Interviewer: The target is the UTRA domain-containing protein from Aureibacillus halotolerans.

Target sequence: MAGSHQLCNASVADAIELQEKDSVVVLHRLRTGNREPVVFSVNYFPLELIKDPHLFDAFTGSLLGFIERHLQTSIVFADTEITVPNAQDPFLSRLFASPSLPIMLLQQVHDNAFNTPLFYSLDYVRNDIFTFHLRRSRG

Starting binder: MIYLRVTFKASSEEDAREFMDAAADLLEDLFPGASAEVEAESDDGRYRYRVDVTADNGRTPPPALRPNASRRRR

This is the structural model for those sequences.
């Protein structure tokens, strides 16, 4: 899937320390199963950081590894919000045919070791298919 | 220590492979820098994925799940 050049909205700008209407490259990744969308991901990269709006034309494999090699930096932190998408979310209505499907939204900012945001991710996940289990210890 | 696991059920081997690939991609995006293992268990043609996320706090991570299905995959 190729990336597309866009101007970022206020939400994206706030997430990765850009100004509204700064240029970003947007990469969509769709995963299907049983001929239906099961995971859909939207990734926003500052164009000023990645320099090449066509960077993803030849992309294969691990996205995180690809970005680390391109930027010559390590992705060390990810701040993740786990939520439910707004009923009016345009990706929800375009990709998931039934409004009754339980969709989780993971919103993530990926940082290097210096807390510089490198890219912002939205992951839409079918929660009727995928279950997340969390075990914590009081250590 | 945070131990995260993602599981699913699939009614066919083809669906299980597709769901496994989707879960693996999601977990790689979700947990940069963490170690992750993906294990599939099949009891009656259904598959379950487990991903172990370990915190760098000096604690020993939980033991890996032992295979208990009639078929193993990596």
């Amino acid at each position: 899937m190729a990336g597309s050049h866009q101007l970022c909205n206020a939400s994206v700008a706030d997430a990765i320390e850009l100004q509204e209407k700064d240029s970003v490259v947007v990469l969509h990744r769709l995963r299907t199963g049983n001929r239906e969308p099961v995971v859909f991901s939207v990734n926003y990269f500052p164009l000023e950081l990645i320099k090449d709006p066509h960077l993803f034309d030849a992309f294969t494999g691990s996205l995180l590894g690809f970005i680390e090699r391109h930027l010559q930096t390590s992705i060390v932190f990810a701040d993740t919000e786990i939520t439910v998408p707004n009923a009016q979310d345009p990706f929800l209505s375009r990709l998931f045919a039934s409004p009754s499907l339980p969709i989780m939204l993971l919103q993530q900012v990926h940082d290097n070791a210096f807390n510089t945001p490198l890219f912002y991710s939205l992951d839409y996940v079918r929660n009727d298919i995928f279950t997340f289990h969390l075990r914590r210890s009081r250590g | 220590m945070i131990y995260l696991r993602v599981t699913f059920k699939a009614s066919s081997e083809e669906d299980a492979r597709e769901f496994m690939d989707a879960a693996a991609d999601l977990l790689e995006d979700l947990f940069p820098g963490a170690s992750a293992e993906v294990e599939a268990e099949s009891d009656d043609g259904r598959y379950r994925y487990r991903v172990d996320v370990t915190a760098d706090n000096g604690r020993t991570p939980p033991p890996a799940l032992r295979p208990n299905a009639s078929r193993r995959r990596r």

All structures and outcomes here are computed predictions, with no binding measured.

What does D15Y+F19Y+E28Y do to the binder?

Designer: It is expected to leave affinity about the same, so the starting design remains the running best. In the binder's first helix, Y15 still hydrogen-bonds to target N34, and Y19 lies against target G33, V38, I129 and F130, as the phenylalanine does. Y28 only grazes the target.

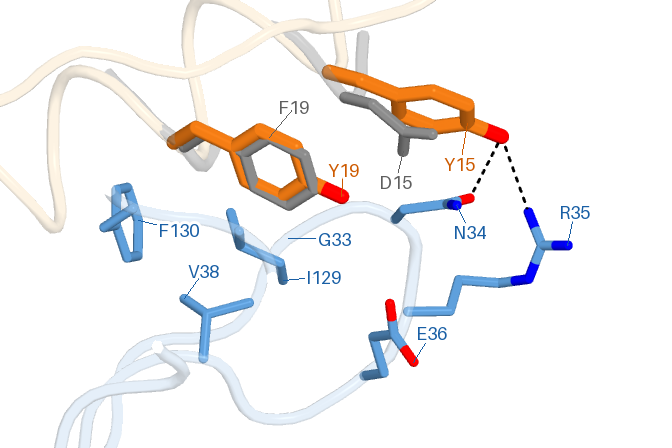
F19Y and D15Y, with old side chains gray, new ones orange, and target residues, including G33, N34, V38, I129 and F130, blue. The close-ups each come from a single predicted structure, whose polar contacts are dashed; a bond that most other predictions lack is treated as absent in the text.

Interviewer: What about I2W+E18Q?

Designer: Again, predicted affinity is essentially unchanged. Despite its bulk, W2 on the first strand only brushes the target. Q18 stays against target G33 but loses the hydrogen bond to N34's backbone, while binder L4 gains contact with target L134.

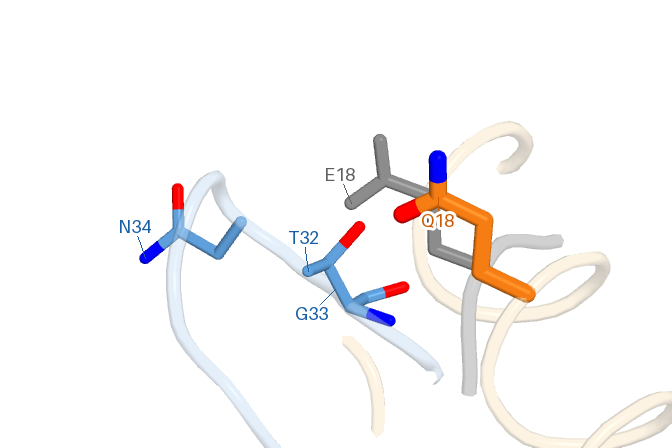
E18Q beside target T32, G33 and N34.

Interviewer: And D15L+F19Y?

Designer: This mutant is expected to enhance affinity greatly, and it becomes the running best. L15 trades the aspartate's hydrogen bond for packing against both target G33 and N34, while Y19 keeps the phenylalanine's partners. Leucine may suit this spot because it is cheaper to shield from water than a charged group, though neither edit is tested alone.

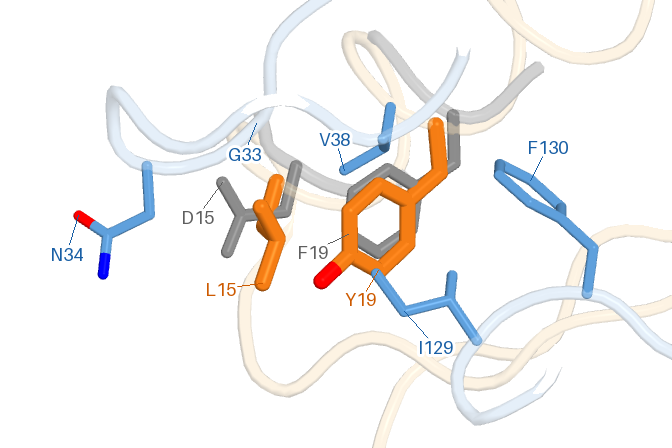
F19Y and D15L with target G33, N34, V38, I129 and F130.

Interviewer: How does L4A+S11P+L30M fare?

Designer: Affinity is expected to hold steady, so these edits are not kept. A4 largely withdraws from target F132 and L134, and P11 sits in a loop off the interface. M30 keeps target L106 and exchanges Q108 for F132. Opposing effects could be cancelling.

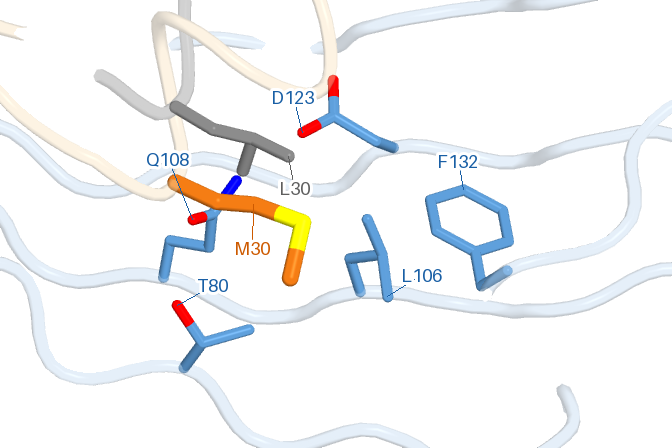
L30M among target T80, L106, Q108, D123 and F132.

Interviewer: What happens with K9E+D29S+L30M?

Designer: It is expected to enhance affinity by a wide margin, and all three edits join the running best. Binder D29 has a salt bridge to target R29 but also sits near the negative target D123. In a shifted pose, neutral S29 instead hydrogen-bonds to target Q108 and makes a backbone hydrogen bond with H110. M30 stays against target L106, and E9, like the lysine, hardly reaches target I129. Relief of charge repulsion is plausible, but the serine's share is not isolated.

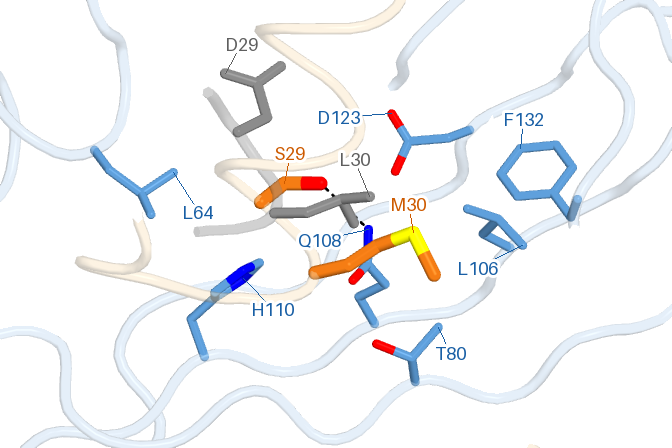
D29S and L30M with target L106, Q108, H110, D123 and their neighbours.

Interviewer: What does L15I+E28L+P63W give?

Designer: It is expected to reduce affinity sharply. I15, branched closer to the backbone, keeps target N34 but loses G33. L28 cannot make the glutamate's hydrogen bond to target S62, and W63 finds no lasting partner. Either loss along the helix could contribute.

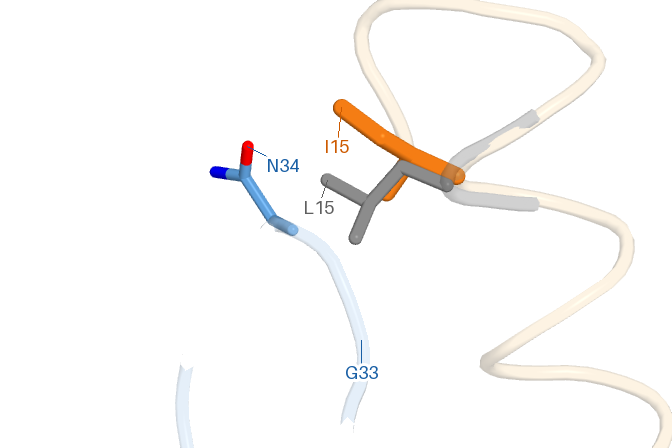
L15I beside target G33 and N34.

Interviewer: And E18Y+A22S+M30S?

Designer: These edits are expected to reduce affinity greatly. The binder can no longer be placed reliably, so its new contacts are unknown. In the running best, E18 meets target G33 and N34, A22 meets target R31 and F130, and M30 meets target L106. Putting polar serines at two packing positions may undermine the helix's binding face.

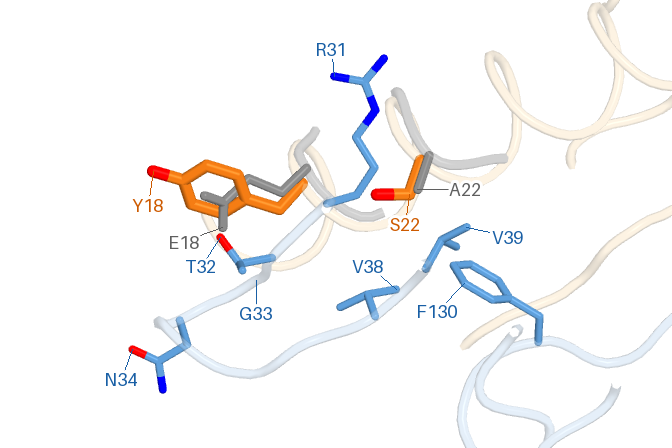
A22S and E18Y with target residues including R31, G33, N34 and F130.

Interviewer: How about Y3F+R5M+R72M?

Designer: A large reduction in affinity is expected. F3 and M5 preserve the backbone hydrogen bonds and packing with target R135 and H133, and position 72 has little contact to lose, so the edited sites explain little. Elsewhere, binder A22, E28 and M30 lose their respective contacts with target F130, S62 and L106.

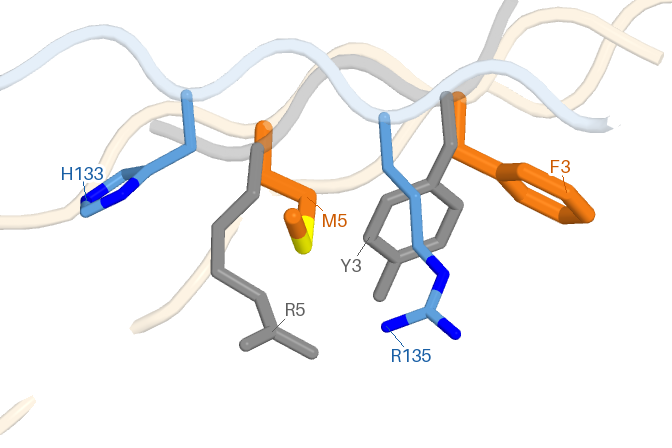
R5M and Y3F against target H133 and R135.

Interviewer: What comes of T7A+L15D+E28L?

Designer: This combination is expected to reduce affinity substantially. A7 keeps its backbone pairing with target T131, which needs no side-chain atoms. D15 regains the hydrogen bond to target N34 but gives up G33, and L28 loses the bond to target S62. That fits a preference for leucine at 15 without proving it.

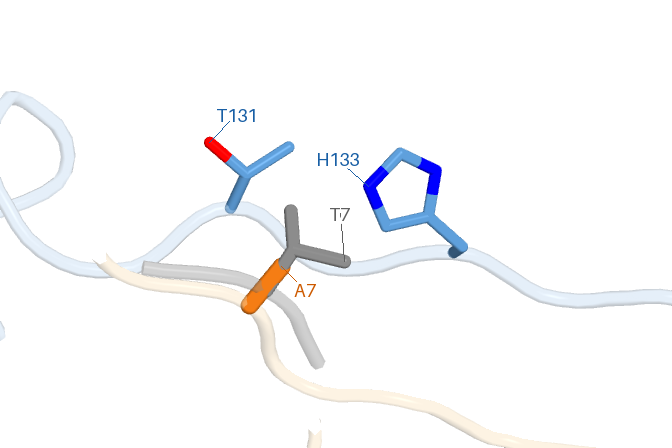
T7A near target T131 and H133.

Interviewer: And P61E+A69P?

Designer: The pair is expected to reduce affinity steeply. Neither loop position holds on to the target before or after, so direct contacts do not explain it. Because proline restricts the backbone, removing one and adding another may reshape the binder's tail.

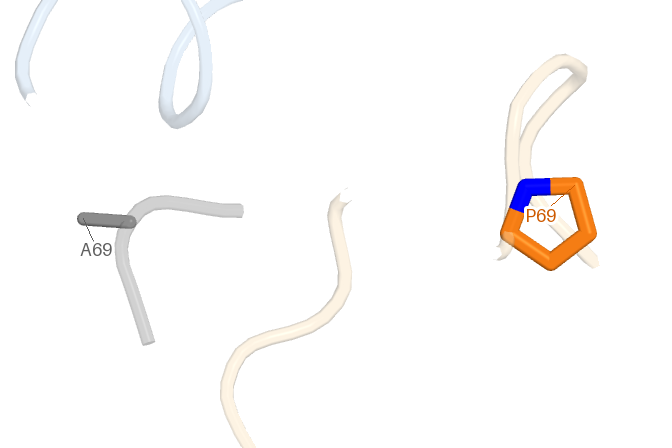
A69P, with the old binder overlaid on the new pose and no target residue close enough to draw.

Interviewer: What is the effect of L4A+A55D?

Designer: It is expected to reduce affinity. Alanine at 4 gives up the leucine's packing on target L134, while D55, on the third strand, is off the interface. Since L4A also appears in a mutant with no net change, the new charge may be disturbing the binder's own sheet, though the backgrounds differ.

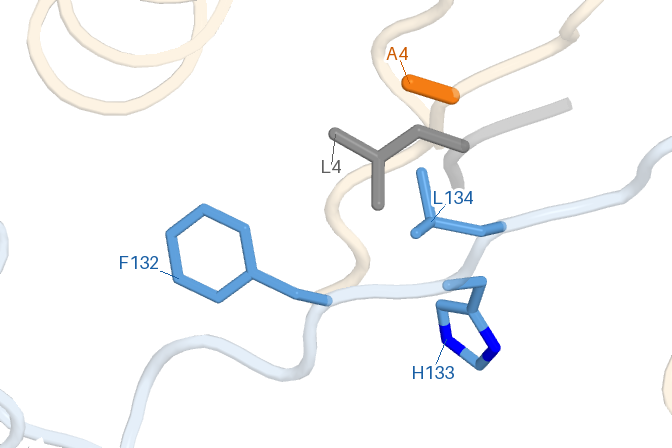
L4A beside target F132, H133 and L134.

Interviewer: What about L15A+A34K?

Designer: Reduced affinity is expected here too. Where leucine covers target G33 and N34, A15 only skims N34, and binder K34 makes no stable contact. Alanine may simply be too short to fill position 15.

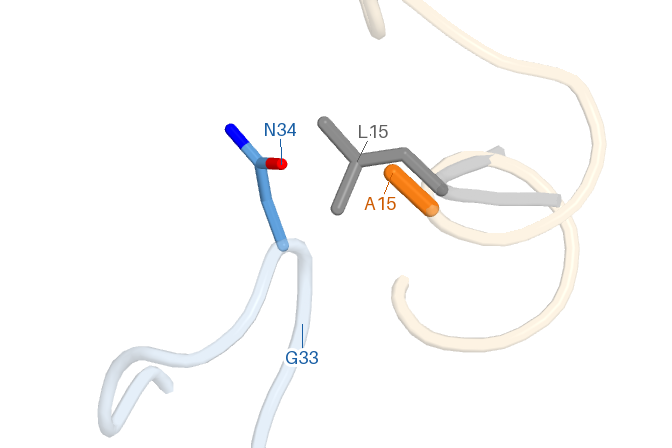
L15A next to target G33 and N34.

Interviewer: How does M30A+R66K compare?

Designer: It is expected to reduce affinity greatly. A30 no longer reaches target L106, and K66 loses the arginine's salt bridge to target D111. Lysine keeps the charge, so arginine's reach and forked tip may matter, but the two losses cannot be separated.

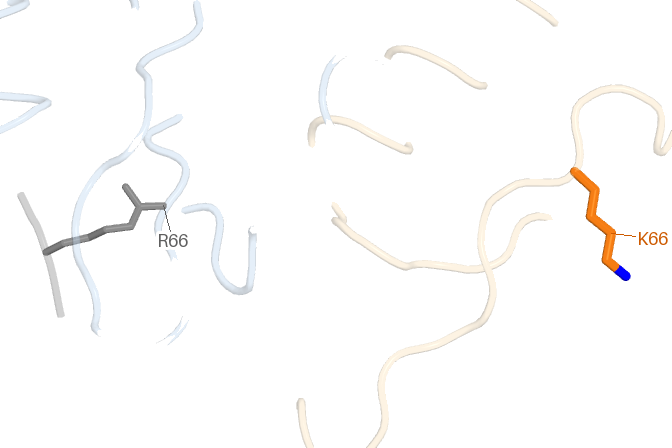
R66K, with the old binder superposed on the new pose and no target residue within drawing range.

Interviewer: And E18K+P63M+A69S?

Designer: This mutant is expected to reduce affinity. K18 loses the glutamate's packing on target G33 and its hydrogen bond to N34's backbone, while M63 and S69 have no steady partners. An earlier mutant containing E18Q loses that bond with no net cost, so the bond alone is probably not the explanation.

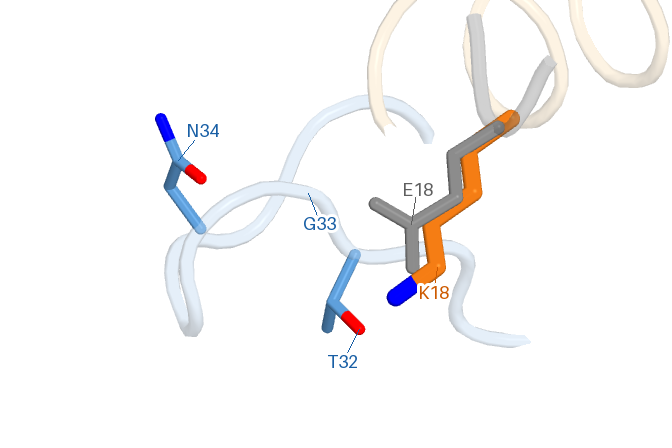
E18K near target T32, G33 and N34.

Interviewer: What does Y19T+R66F do?

Designer: Together they are expected to reduce affinity severely. Of the tyrosine's partners, target V38, I129 and F130, the small T19 retains only F130. F66 cannot form the salt bridge to target D111, and the binder shifts. Both an underfilled hydrophobic patch and a missing charge pair may contribute.

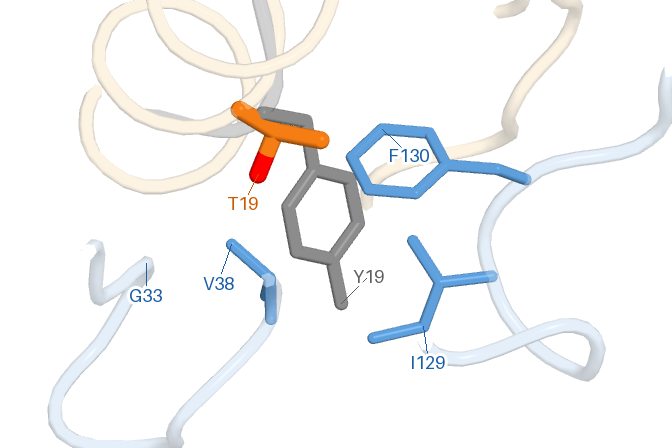
Y19T with target G33, V38, I129 and F130.

Interviewer: How about A34R+S70A?

Designer: It is expected to reduce affinity, although neither loop position engages the target in either form. Binder A22, E28 and M30 each lose a contact, but why these edits would cause that is unclear.

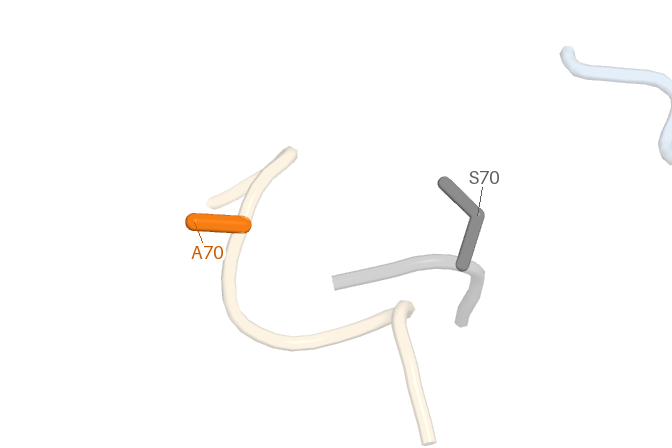
S70A, with the old binder laid over the new pose and no target residue near enough to show.

Interviewer: And Y19R+P63Q?

Designer: A sharp reduction in affinity is expected. R19 reaches target I129 and F130 but not V38, and Q63 loses a faint touch on target N115. The pose moves, taking binder L15 off target N34 and binder E18 off target G33 and N34. A flexible, charged side chain probably replaces a ring poorly on this nonpolar patch.

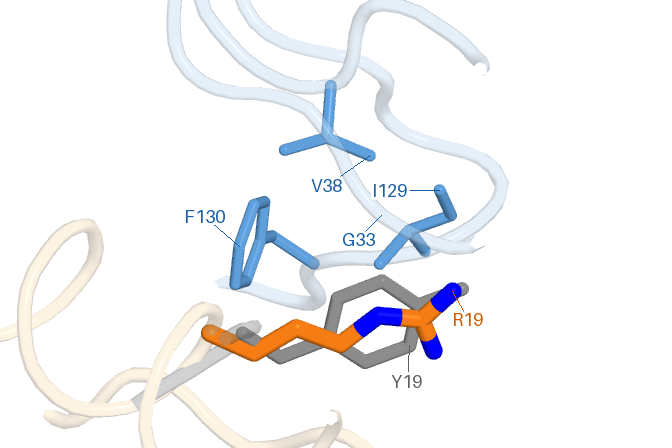
Y19R among target G33, V38, I129 and F130.

Interviewer: What happens with Y3L+R66Q?

Designer: These edits are expected to reduce affinity. L3 maintains the backbone pairing and packing with target R135, whereas neutral Q66 loses the salt bridge to target D111. Every replacement of binder R66 loses that link and fares worse, though always alongside another edit.

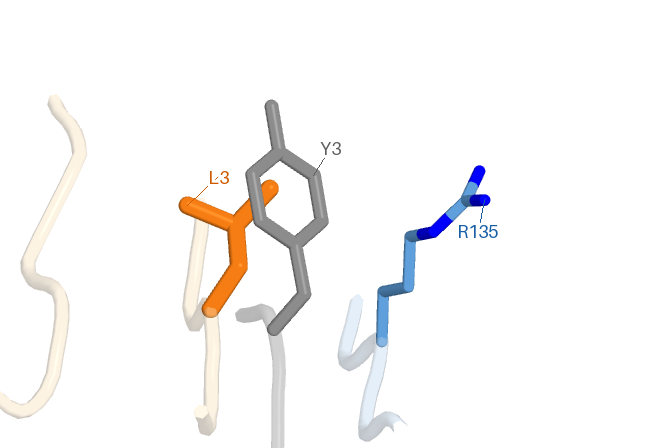
Y3L against target R135.

Interviewer: And R5Y+Y19I+L26V?

Designer: It is expected to reduce affinity greatly. Y5 keeps its hold on target H133, but I19 loses target V38. The shorter V26 retains target F132 and picks up V39 while giving up L106, D123 and V125. Hydrophobic character alone seems insufficient on this helix face, where size and shape probably count too.

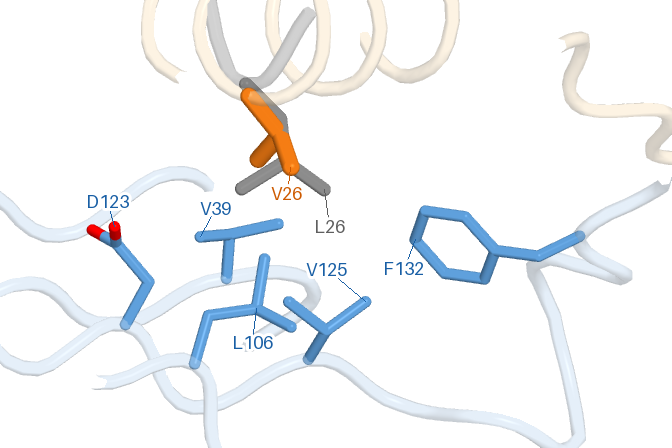
L26V with target V39, L106, D123, V125 and F132.

Interviewer: Which design is best overall?

Designer: The one carrying K9E+D15L+F19Y+D29S+L30M. Its interface is modelled with confidence, and its predicted affinity is far above that of the starting binder.

Final sequence: MIYLRVTFEASSEELAREYMDAAADLLESMFPGASAEVEAESDDGRYRYRVDVTADNGRTPPPALRPNASRRRR

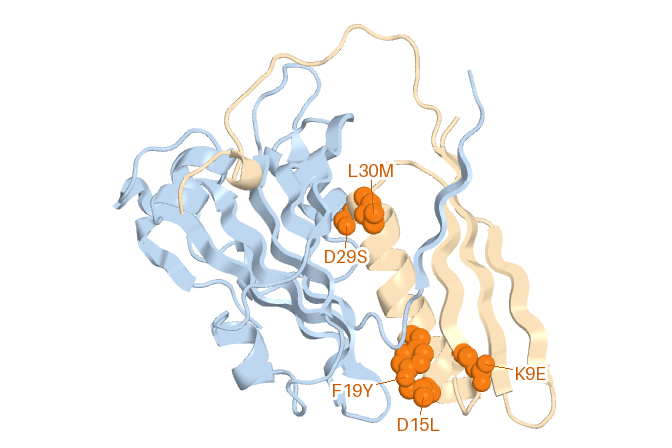
The final complex, with the target pale blue, the binder pale orange, and side chains that differ from the start as orange spheres.

Interviewer: So what does this target want from a binder?

Designer: The predictions favor a paired strand beside a closely fitting helix. Binder positions 3, 5 and 7 bond backbone to backbone with target R135, H133 and T131. Those bonds survive side-chain changes, though keeping them does not ensure high predicted affinity. Hydrophobic binder L4, V6 and F8 cover target L134, F132, F130 and I129.

On the helix, the predictions favor leucine at 15 and glutamate at 18 by target G33 and N34, and an aromatic ring at 19 over target V38, I129 and F130. Small alanines at 22 and 23 sit against target F130, with leucine at 26 and methionine or leucine at 30 reaching target L106.

Polar contacts complete the interface: binder D25 with target R29 and R31, binder E28 with target S62, binder S29 with target Q108 and H110, and binder R66 with target D111.

The predictions argue against a negative charge near target D123, smaller side chains at 15, 19, 26 or 30, a charge at 19, and replacing binder R66. Even positions away from the interface are not necessarily free to change. Because every mutant combines edits, each single-position preference remains an inference.